Design review of a nanobody against Paenibacillus exosporium protein C

The target was exosporium protein C from Paenibacillus, or possibly one domain of it: MAFTTGYMTNTRDFGTACSNVVVNLVNEDTVNAATVTIQIFFSLVPDTKIPLYVTSVNVPANSIARRTFFIQGVLAYEVQYNVVAAVPSNVVLSNFGLDQFGNVVQEHRVLQSELTTIAVLSPVS

The starting design was a nanobody of 124 residues: EVQLVESGGGLVQPGGSLRLSCAASGFTFELYHLIGWVRRAPGKGEELVARIFLLNGATSYADSVKGRFTISADISKNTAYLQMNSLRVEDTAVYYCARILALNPDGGVEADYWGQGTLVTVSS

This is the structural model for those sequences.
Amino acid sequence: MAFTTGYMTNTRDFGTACSNVVVNLVNEDTVNAATVTIQIFFSLVPDTKIPLYVTSVNVPANSIARRTFFIQGVLAYEVQYNVVAAVPSNVVLSNFGLDQFGNVVQEHRVLQSELTTIAVLSPVS
Amino acid sequence: EVQLVESGGGLVQPGGSLRLSCAASGFTFELYHLIGWVRRAPGKGEELVARIFLLNGATSYADSVKGRFTISADISKNTAYLQMNSLRVEDTAVYYCARILALNPDGGVEADYWGQGTLVTVSS
């Protein structure tokens, strides 16, 4: 089961709003582990989507995993997820943008309910 | 075959300097790459020493090395560098070059490409 944040603008008056994206993965399944693939994209030129980060995370039963991705200077980005689990709805995803001081940037919060379901992850190659 | 190859390690006295190199083979550095140096000392975990985002040259350093180490890259040569100055005995470690994907909560590094490491020994 795959999800996207959509393409999120990261600009401010000077520089970028977020220097990092923190991804939080919560596995509420008390028996089975889950695997979450995380793909982050940006663009250098209009109409081009470029993979910035691609990784997979194993989240044990009744556990949390957290990953921090560096995005300072990235003007816009998209976070995509693919969840492989016995019951995918038991995996709760969220991501937060942090500024250069480690403070949460409220406009860069994405909770599970704000994710759009997509049929498949975008290709990386 | 995709690989990173470190060089420049060795034995040096406290207060000395070394320059490490990390050459990419089987792939080329791209502007969207995040390249870093991770060190591992005996009995200690991994420490991300320095990283550089090739898109804009943004750098970050571990507090233990700020002001002493400088990371740089030459994209045209597919090579990253770590200039290590004012070396201390506690800098003794195997230094690994990596293409960094993410940071773990414990300060560890997730990377898809790792070098084999180069040993730096700081001793009188």

The site lay mostly on target strands, with a hydrophobic patch around Phe42, Leu52 and Phe70, a more polar stretch around Thr55, Arg66 and Arg67, and loops carrying Leu44, Gln72 and Val74. The binder's CDR1 and CDR2 loops covered the patch, while CDR3 ran along the strand bearing Thr68. Numbering is sequential along each chain and follows no antibody scheme.

All structures were predicted, and every binding outcome was computed from them rather than measured. Each round changed one binder residue in the baseline, the best design up to that point.

Round 1 changed Ala102 to Thr in CDR3, where the alanine rested against the target's Arg67 and Phe69. The change yielded a looser predicted binder and was dropped. The variant could not be placed reliably on the target, perhaps because a branched side chain needed more room than this spot offered.

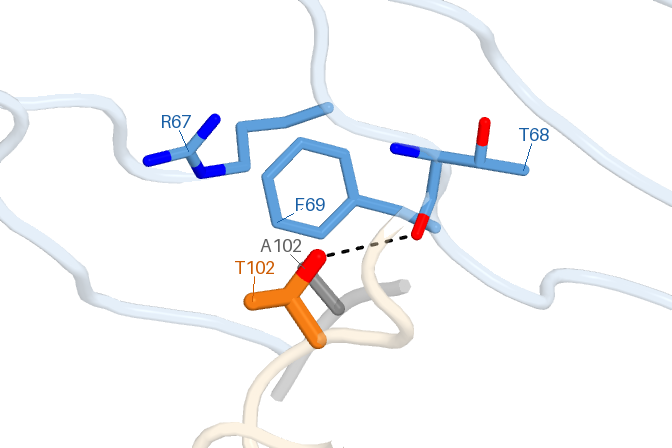
Ala102 to Thr beside target Arg67, Thr68 and Phe69, with the old side chain gray, the new one orange and target residues blue. In every panel, a dashed line is a polar contact in that particular model; the discussion ignores those that don't recur across predictions.

Round 2 changed Ala102 to Gly, removing the methyl group that touched target Arg67 and Phe69. This variant underperformed the baseline in predicted binding and was also set aside. Its position on the target was uncertain. Glycine gives up packing and loosens the backbone, so alanine may have been the useful size between glycine and threonine.

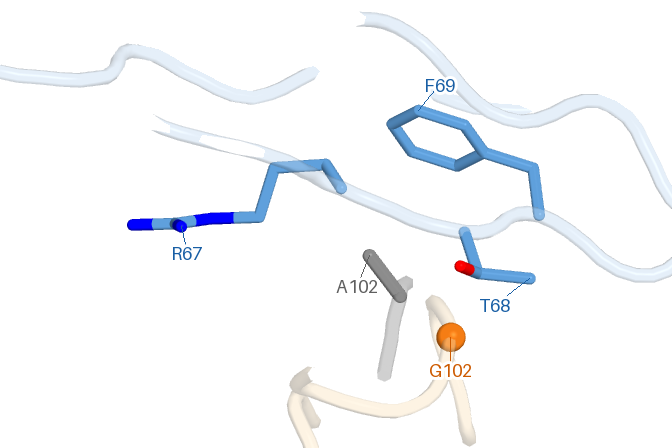
Ala102 to Gly, with target Arg67, Thr68 and Phe69.

Round 3 changed Ala58 to Asp in CDR2, where the alanine lay against target Phe70. On this prediction, the change weakened binding, and the starting design remained the baseline. No dependable arrangement of the complex emerged. A carboxylate pressed against a phenyl ring would probably lose water without gaining a polar partner.

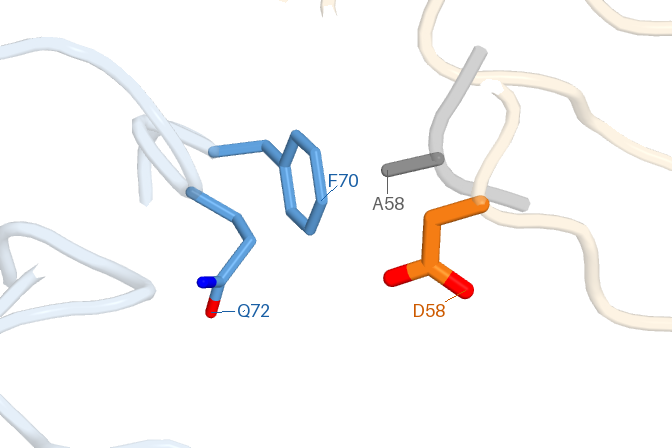
Ala58 to Asp, with target Phe70 and Gln72.

Round 4 changed Tyr32 to Asn in CDR1, replacing a ring that leaned on target Phe42 and Ile50. The change was predicted to improve binding greatly, and the variant became the baseline. Asn32 touched target Phe42 and Leu52 and formed a hydrogen bond to the backbone of Pro51. Elsewhere, binder Leu31 met target Leu44, and binder Glu110 settled against target Thr55. The smaller polar residue may have let the whole nanobody seat more closely.

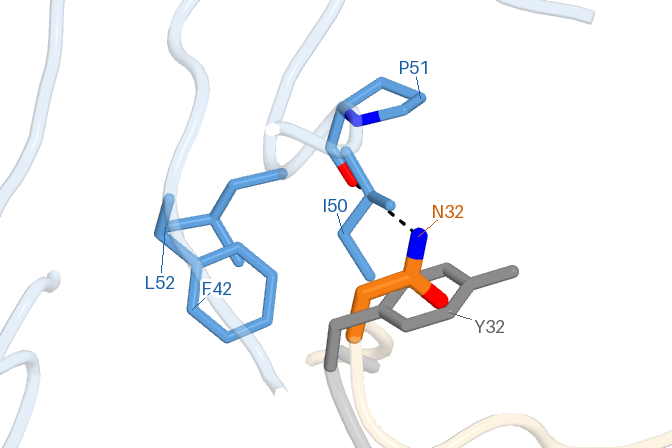
Tyr32 to Asn, with target Phe42, Ile50, Pro51 and Leu52.

Round 5 changed Asn32 to Leu, replacing the residue that contacted target Phe42, Leu52 and the Pro51 backbone. With leucine, modelled binding came out far weaker, so Asn32 stayed. The prediction gave no trustworthy placement. Leucine is close to asparagine in size, but its side chain cannot form hydrogen bonds, which suggested that this position preferred polarity despite its hydrophobic neighbors.

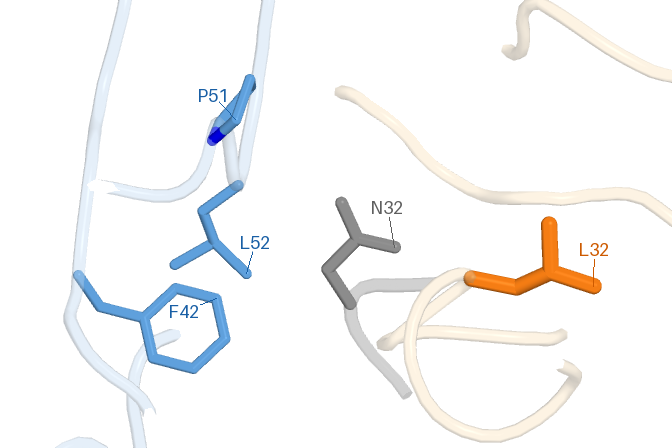
Asn32 to Leu, with target Phe42, Pro51 and Leu52.

Round 6 changed Ala102 to Gly again, now with Asn32 present and the alanine still against target Arg67 and Phe69. The computed outlook for binding was strongly negative, and alanine was retained. Once more the complex was poorly defined. The gain in CDR1 apparently could not replace the packing or stiffness that Ala102 supplied.

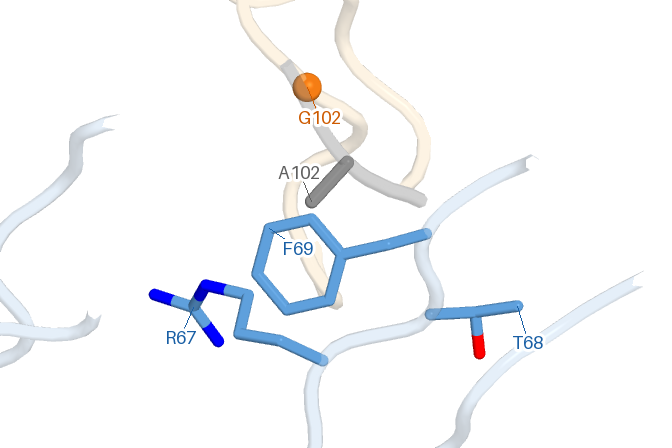
Ala102 to Gly, shown near target Arg67, Thr68 and Phe69.

Round 7 changed Leu55 to His in CDR2, where the leucine touched target Phe42. This yielded a much looser predicted binder and was not kept. His55 reached both Phe42 and Leu44 of the target, while binder Glu110 lost its packing against target Thr55. Those contacts did not explain so large a drop, though a polar ring may have suited this greasy surface poorly.

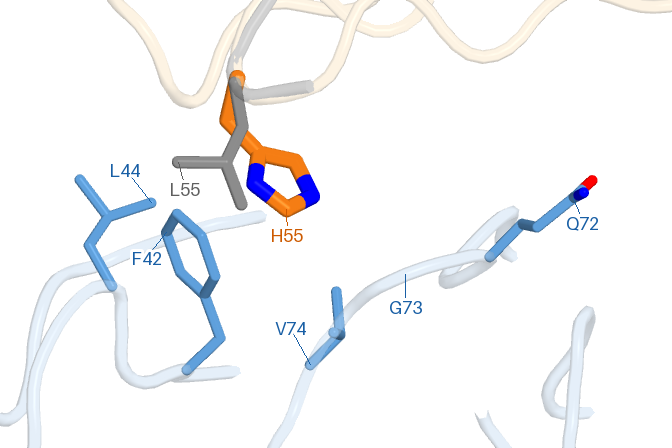
Leu55 to His, with target Phe42, Leu44, Gln72, Gly73 and Val74.

Round 8 changed Leu101 to Val in CDR3, where the leucine only grazed target Tyr53, Val54, Thr55 and Phe69. The variant's predicted binding paralleled the baseline, which kept Leu101. Valine sat more firmly against target Tyr53 and Thr55, but either aliphatic residue seemed adequate here.

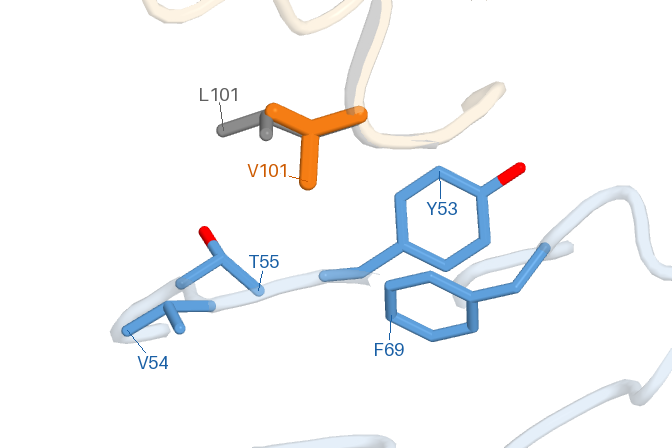
Leu101 to Val, with target Tyr53, Val54, Thr55 and Phe69.

Round 9 changed Asn32 to Ser, at the position touching target Phe42 and Leu52 and bonded to the Pro51 backbone. On this prediction, binding was about the same, and Asn32 remained. Serine kept both hydrophobic neighbors but lacked the hydrogen bond. That bond therefore looked dispensable, and being small and polar better explained why asparagine and serine outranked tyrosine and leucine.

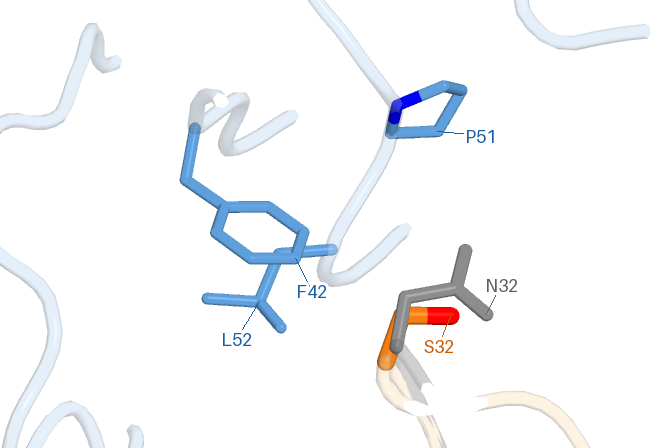
Asn32 to Ser, with target Phe42, Pro51 and Leu52.

Round 10 changed Glu110 to Ser in CDR3. The glutamate lay against target Thr55, hydrogen bonded to it and formed a salt bridge with Arg67. The change made no appreciable difference to expected binding, so the baseline stood. Ser110 merely brushed Arg67. The lost polar interactions may have been worth little more than the cost of drawing those groups out of water.

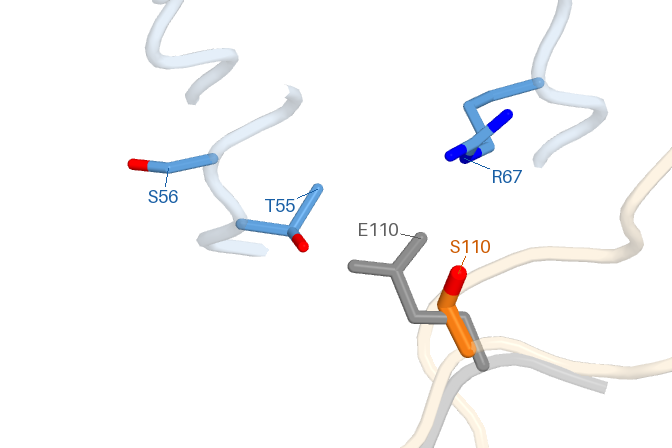
Glu110 to Ser, with target Thr55, Ser56 and Arg67.

Round 11 changed Leu34 to Trp in CDR1, where the leucine nestled against target Tyr53 and Phe70. With tryptophan, computed binding came out far weaker, and the change was discarded. No reliable binding geometry was found. The large indole probably could not fit the space that leucine occupied beside those aromatic rings.

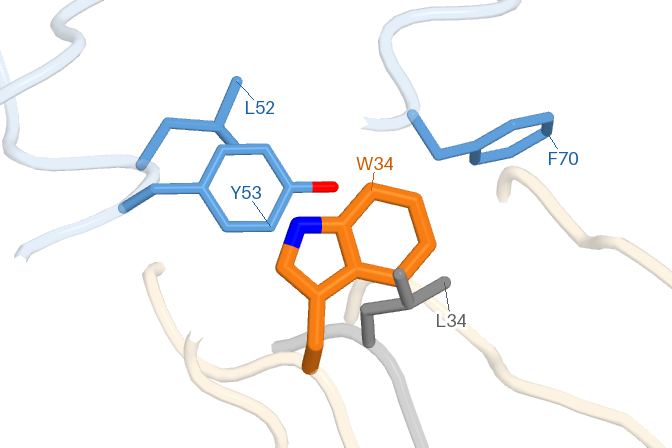
Leu34 to Trp, with target Leu52, Tyr53 and Phe70.

Round 12 changed Pro105 to Asp in CDR3, where the proline rested on target Arg66. The predicted outlook for binding was positive, and Asp105 joined Asn32 in the baseline. The aspartate touched target Ala65 and Arg66, made hydrogen bonds with Arg66, including between their backbones, and formed a salt bridge with Arg67. Binder Ser60 also reached target Phe70. Replacing proline freed a backbone NH and put a negative charge beside the arginines, and either could have helped.

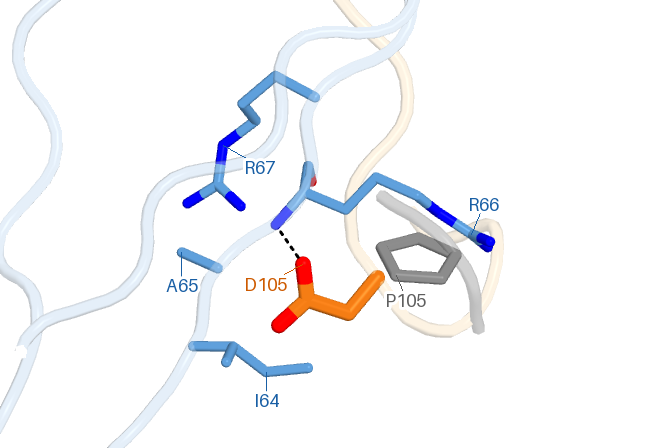
Pro105 to Asp, with target Ile64, Ala65, Arg66 and Arg67.

Round 13 changed Leu103 to Tyr in CDR3, at a residue whose backbone hydrogen bonded to that of target Thr68. The change yielded a looser binder in the prediction and was dropped. Tyr103 kept that bond, leaned on Thr68 and added a hydrogen bond to target Asn20. However, binder Ser60 left target Phe70, and binder Asp105 lost its backbone pairing with target Arg66. Accommodating the ring may have shifted the binder enough to outweigh the local gains.

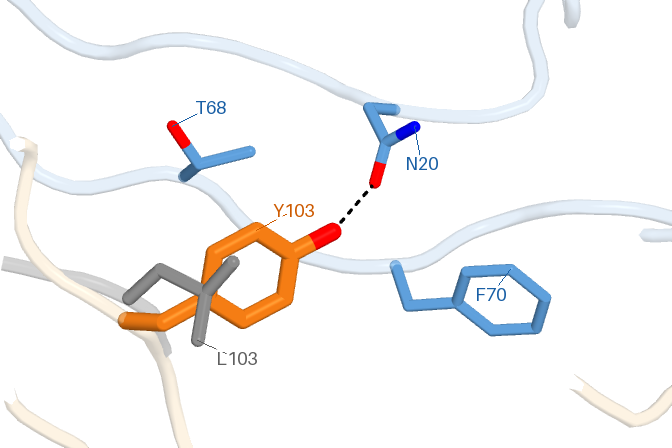
Leu103 to Tyr, with target Asn20, Thr68 and Phe70.

Round 14 changed Leu103 to Val, at the same backbone link to target Thr68. This variant roughly matched the baseline in modelled binding, and Leu103 stayed. The link survived, consistent with a position that worked mainly through its backbone. Binder Asp105 again lost its backbone pairing with target Arg66, so that loss alone was unlikely to explain the tyrosine result.

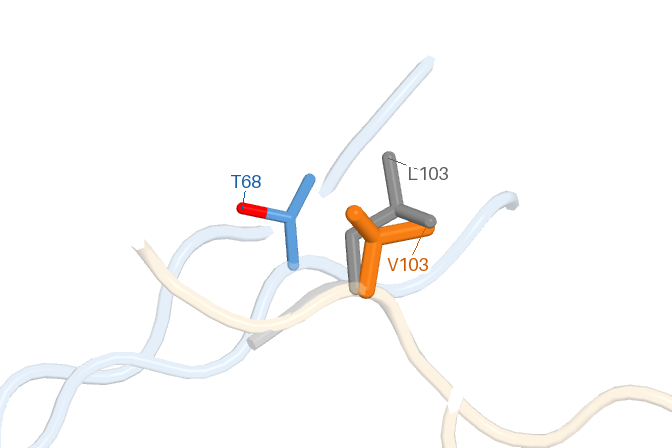
Leu103 to Val, with target Thr68.

Round 15 changed Asn56 to Thr in CDR2, where the asparagine hydrogen bonded to the backbone of target Gln72. On this prediction, binding was weaker, and asparagine was retained. Threonine preserved the bond and added contact with target Gly73 and Val74, but binder Asn32 came away from target Phe42, as did binder Asn104 from target Arg67. Branching close to the target loop may have tilted the nanobody.

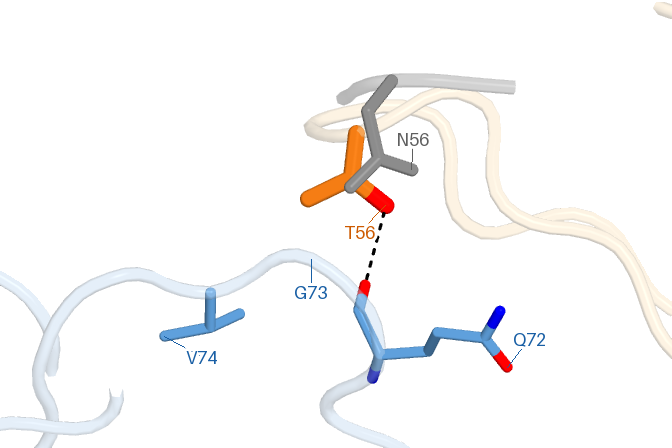
Asn56 to Thr, with target Gln72, Gly73 and Val74.

Round 16 changed Phe53 to Leu in CDR2, where the ring contacted target Leu52, Phe70 and Val74. The change was predicted to improve binding and entered the baseline alongside Asn32 and Asp105. Leu53 kept only Phe70 as a packing partner, while binder Asn56 now touched target Gly73 and hydrogen bonded to its backbone. The smaller hydrophobe probably allowed CDR2 to approach that loop more closely.

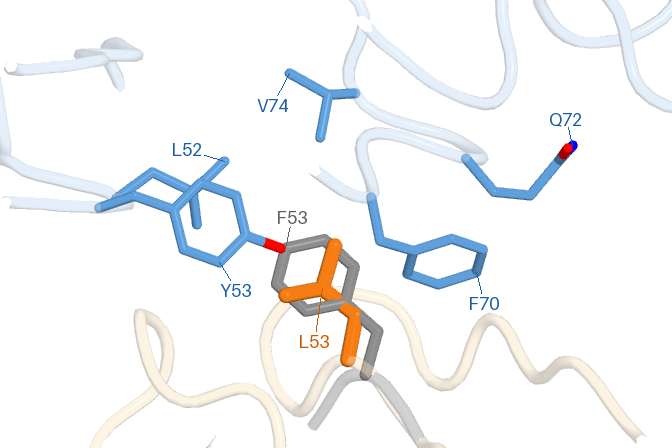
Phe53 to Leu, with target Leu52, Tyr53, Phe70, Gln72 and Val74.

Round 17 changed Asn104 to Ala in CDR3, where the asparagine lay along target Arg67. With alanine, expected binding came out about equal to the baseline, which was left unchanged. Ala104 still touched Arg67, although binder Asp105 lost its salt bridge to that residue. Neither the amide nor that bridge appeared essential.

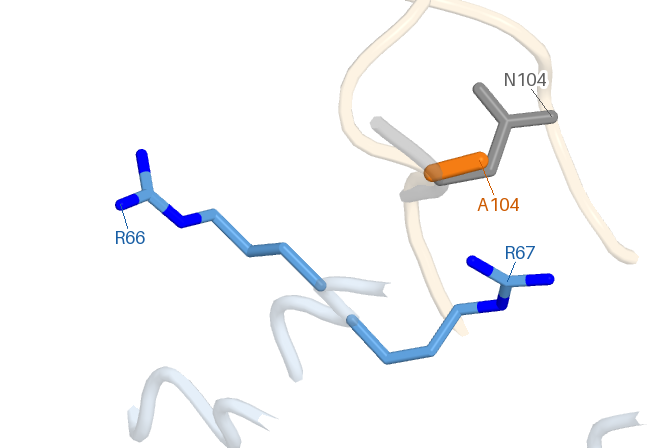
Asn104 to Ala, with target Arg66 and Arg67.

Round 18 changed Glu110 to Asp, shortening the side chain that hydrogen bonded to target Thr55 and paired with the charge of Arg67. The computed outlook for binding was neutral, and Glu110 stayed. Aspartate held the Thr55 bond but lost the salt bridge. As with serine, this suggested that the bridge contributed little.

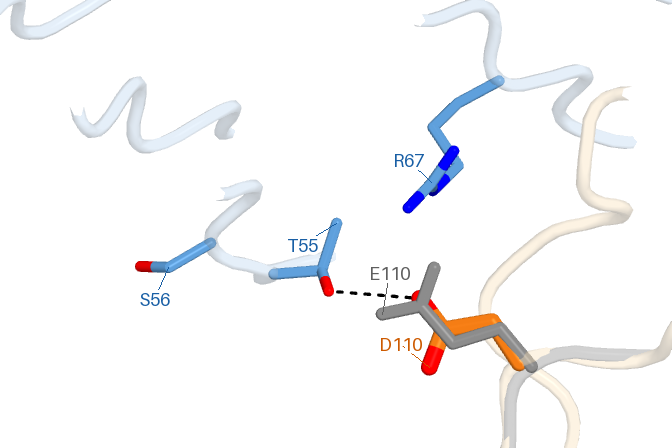
Glu110 to Asp, with target Thr55, Ser56 and Arg67.

The best design overall came from round 16 and combined Tyr32 to Asn, Phe53 to Leu and Pro105 to Asp. Its interface was modelled with confidence, and its predicted binding ranked far above that of the starting design.

Its sequence was: EVQLVESGGGLVQPGGSLRLSCAASGFTFELNHLIGWVRRAPGKGEELVARILLLNGATSYADSVKGRFTISADISKNTAYLQMNSLRVEDTAVYYCARILALNDDGGVEADYWGQGTLVTVSS

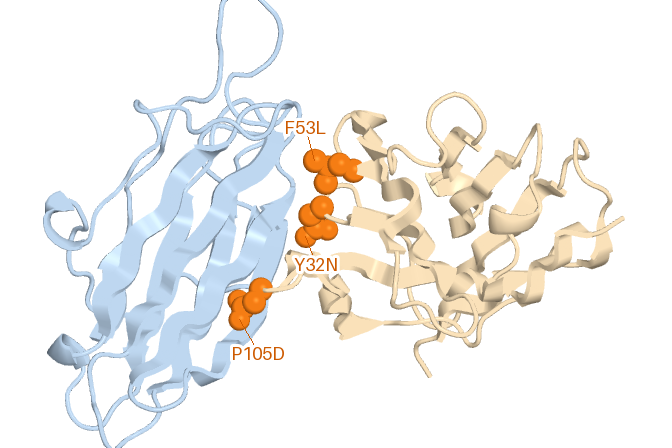
The whole final complex, with the target pale blue, the binder pale orange and side chains that differ from the start as orange spheres.

Taken together, the predictions favored modestly sized hydrophobic side chains over the target's aromatic patch. Binder Leu34, Leu53 and Ala58 gathered around target Phe70, joined by Arg51 and Ser60, which were never varied, and binder Leu55 covered target Phe42 and Leu44. Beside them, the predictions favored a small polar residue, asparagine or serine, at binder position 32, and asparagine at 56 facing the backbone of target Gln72 and Gly73.

In CDR3, they favored alanine at 102, an aliphatic residue at 103 with its backbone paired to target Thr68, and aspartate over proline at 105 beside target Arg66. Binder positions 101, 104 and 110 tolerated the substitutions tried, and neither salt bridge to target Arg67 seemed individually necessary. The choices to avoid, on these predictions, were tyrosine or leucine at 32, large rings at 34, 53 and 103, histidine at 55, threonine at 56, a negative charge at 58, and glycine or threonine at 102.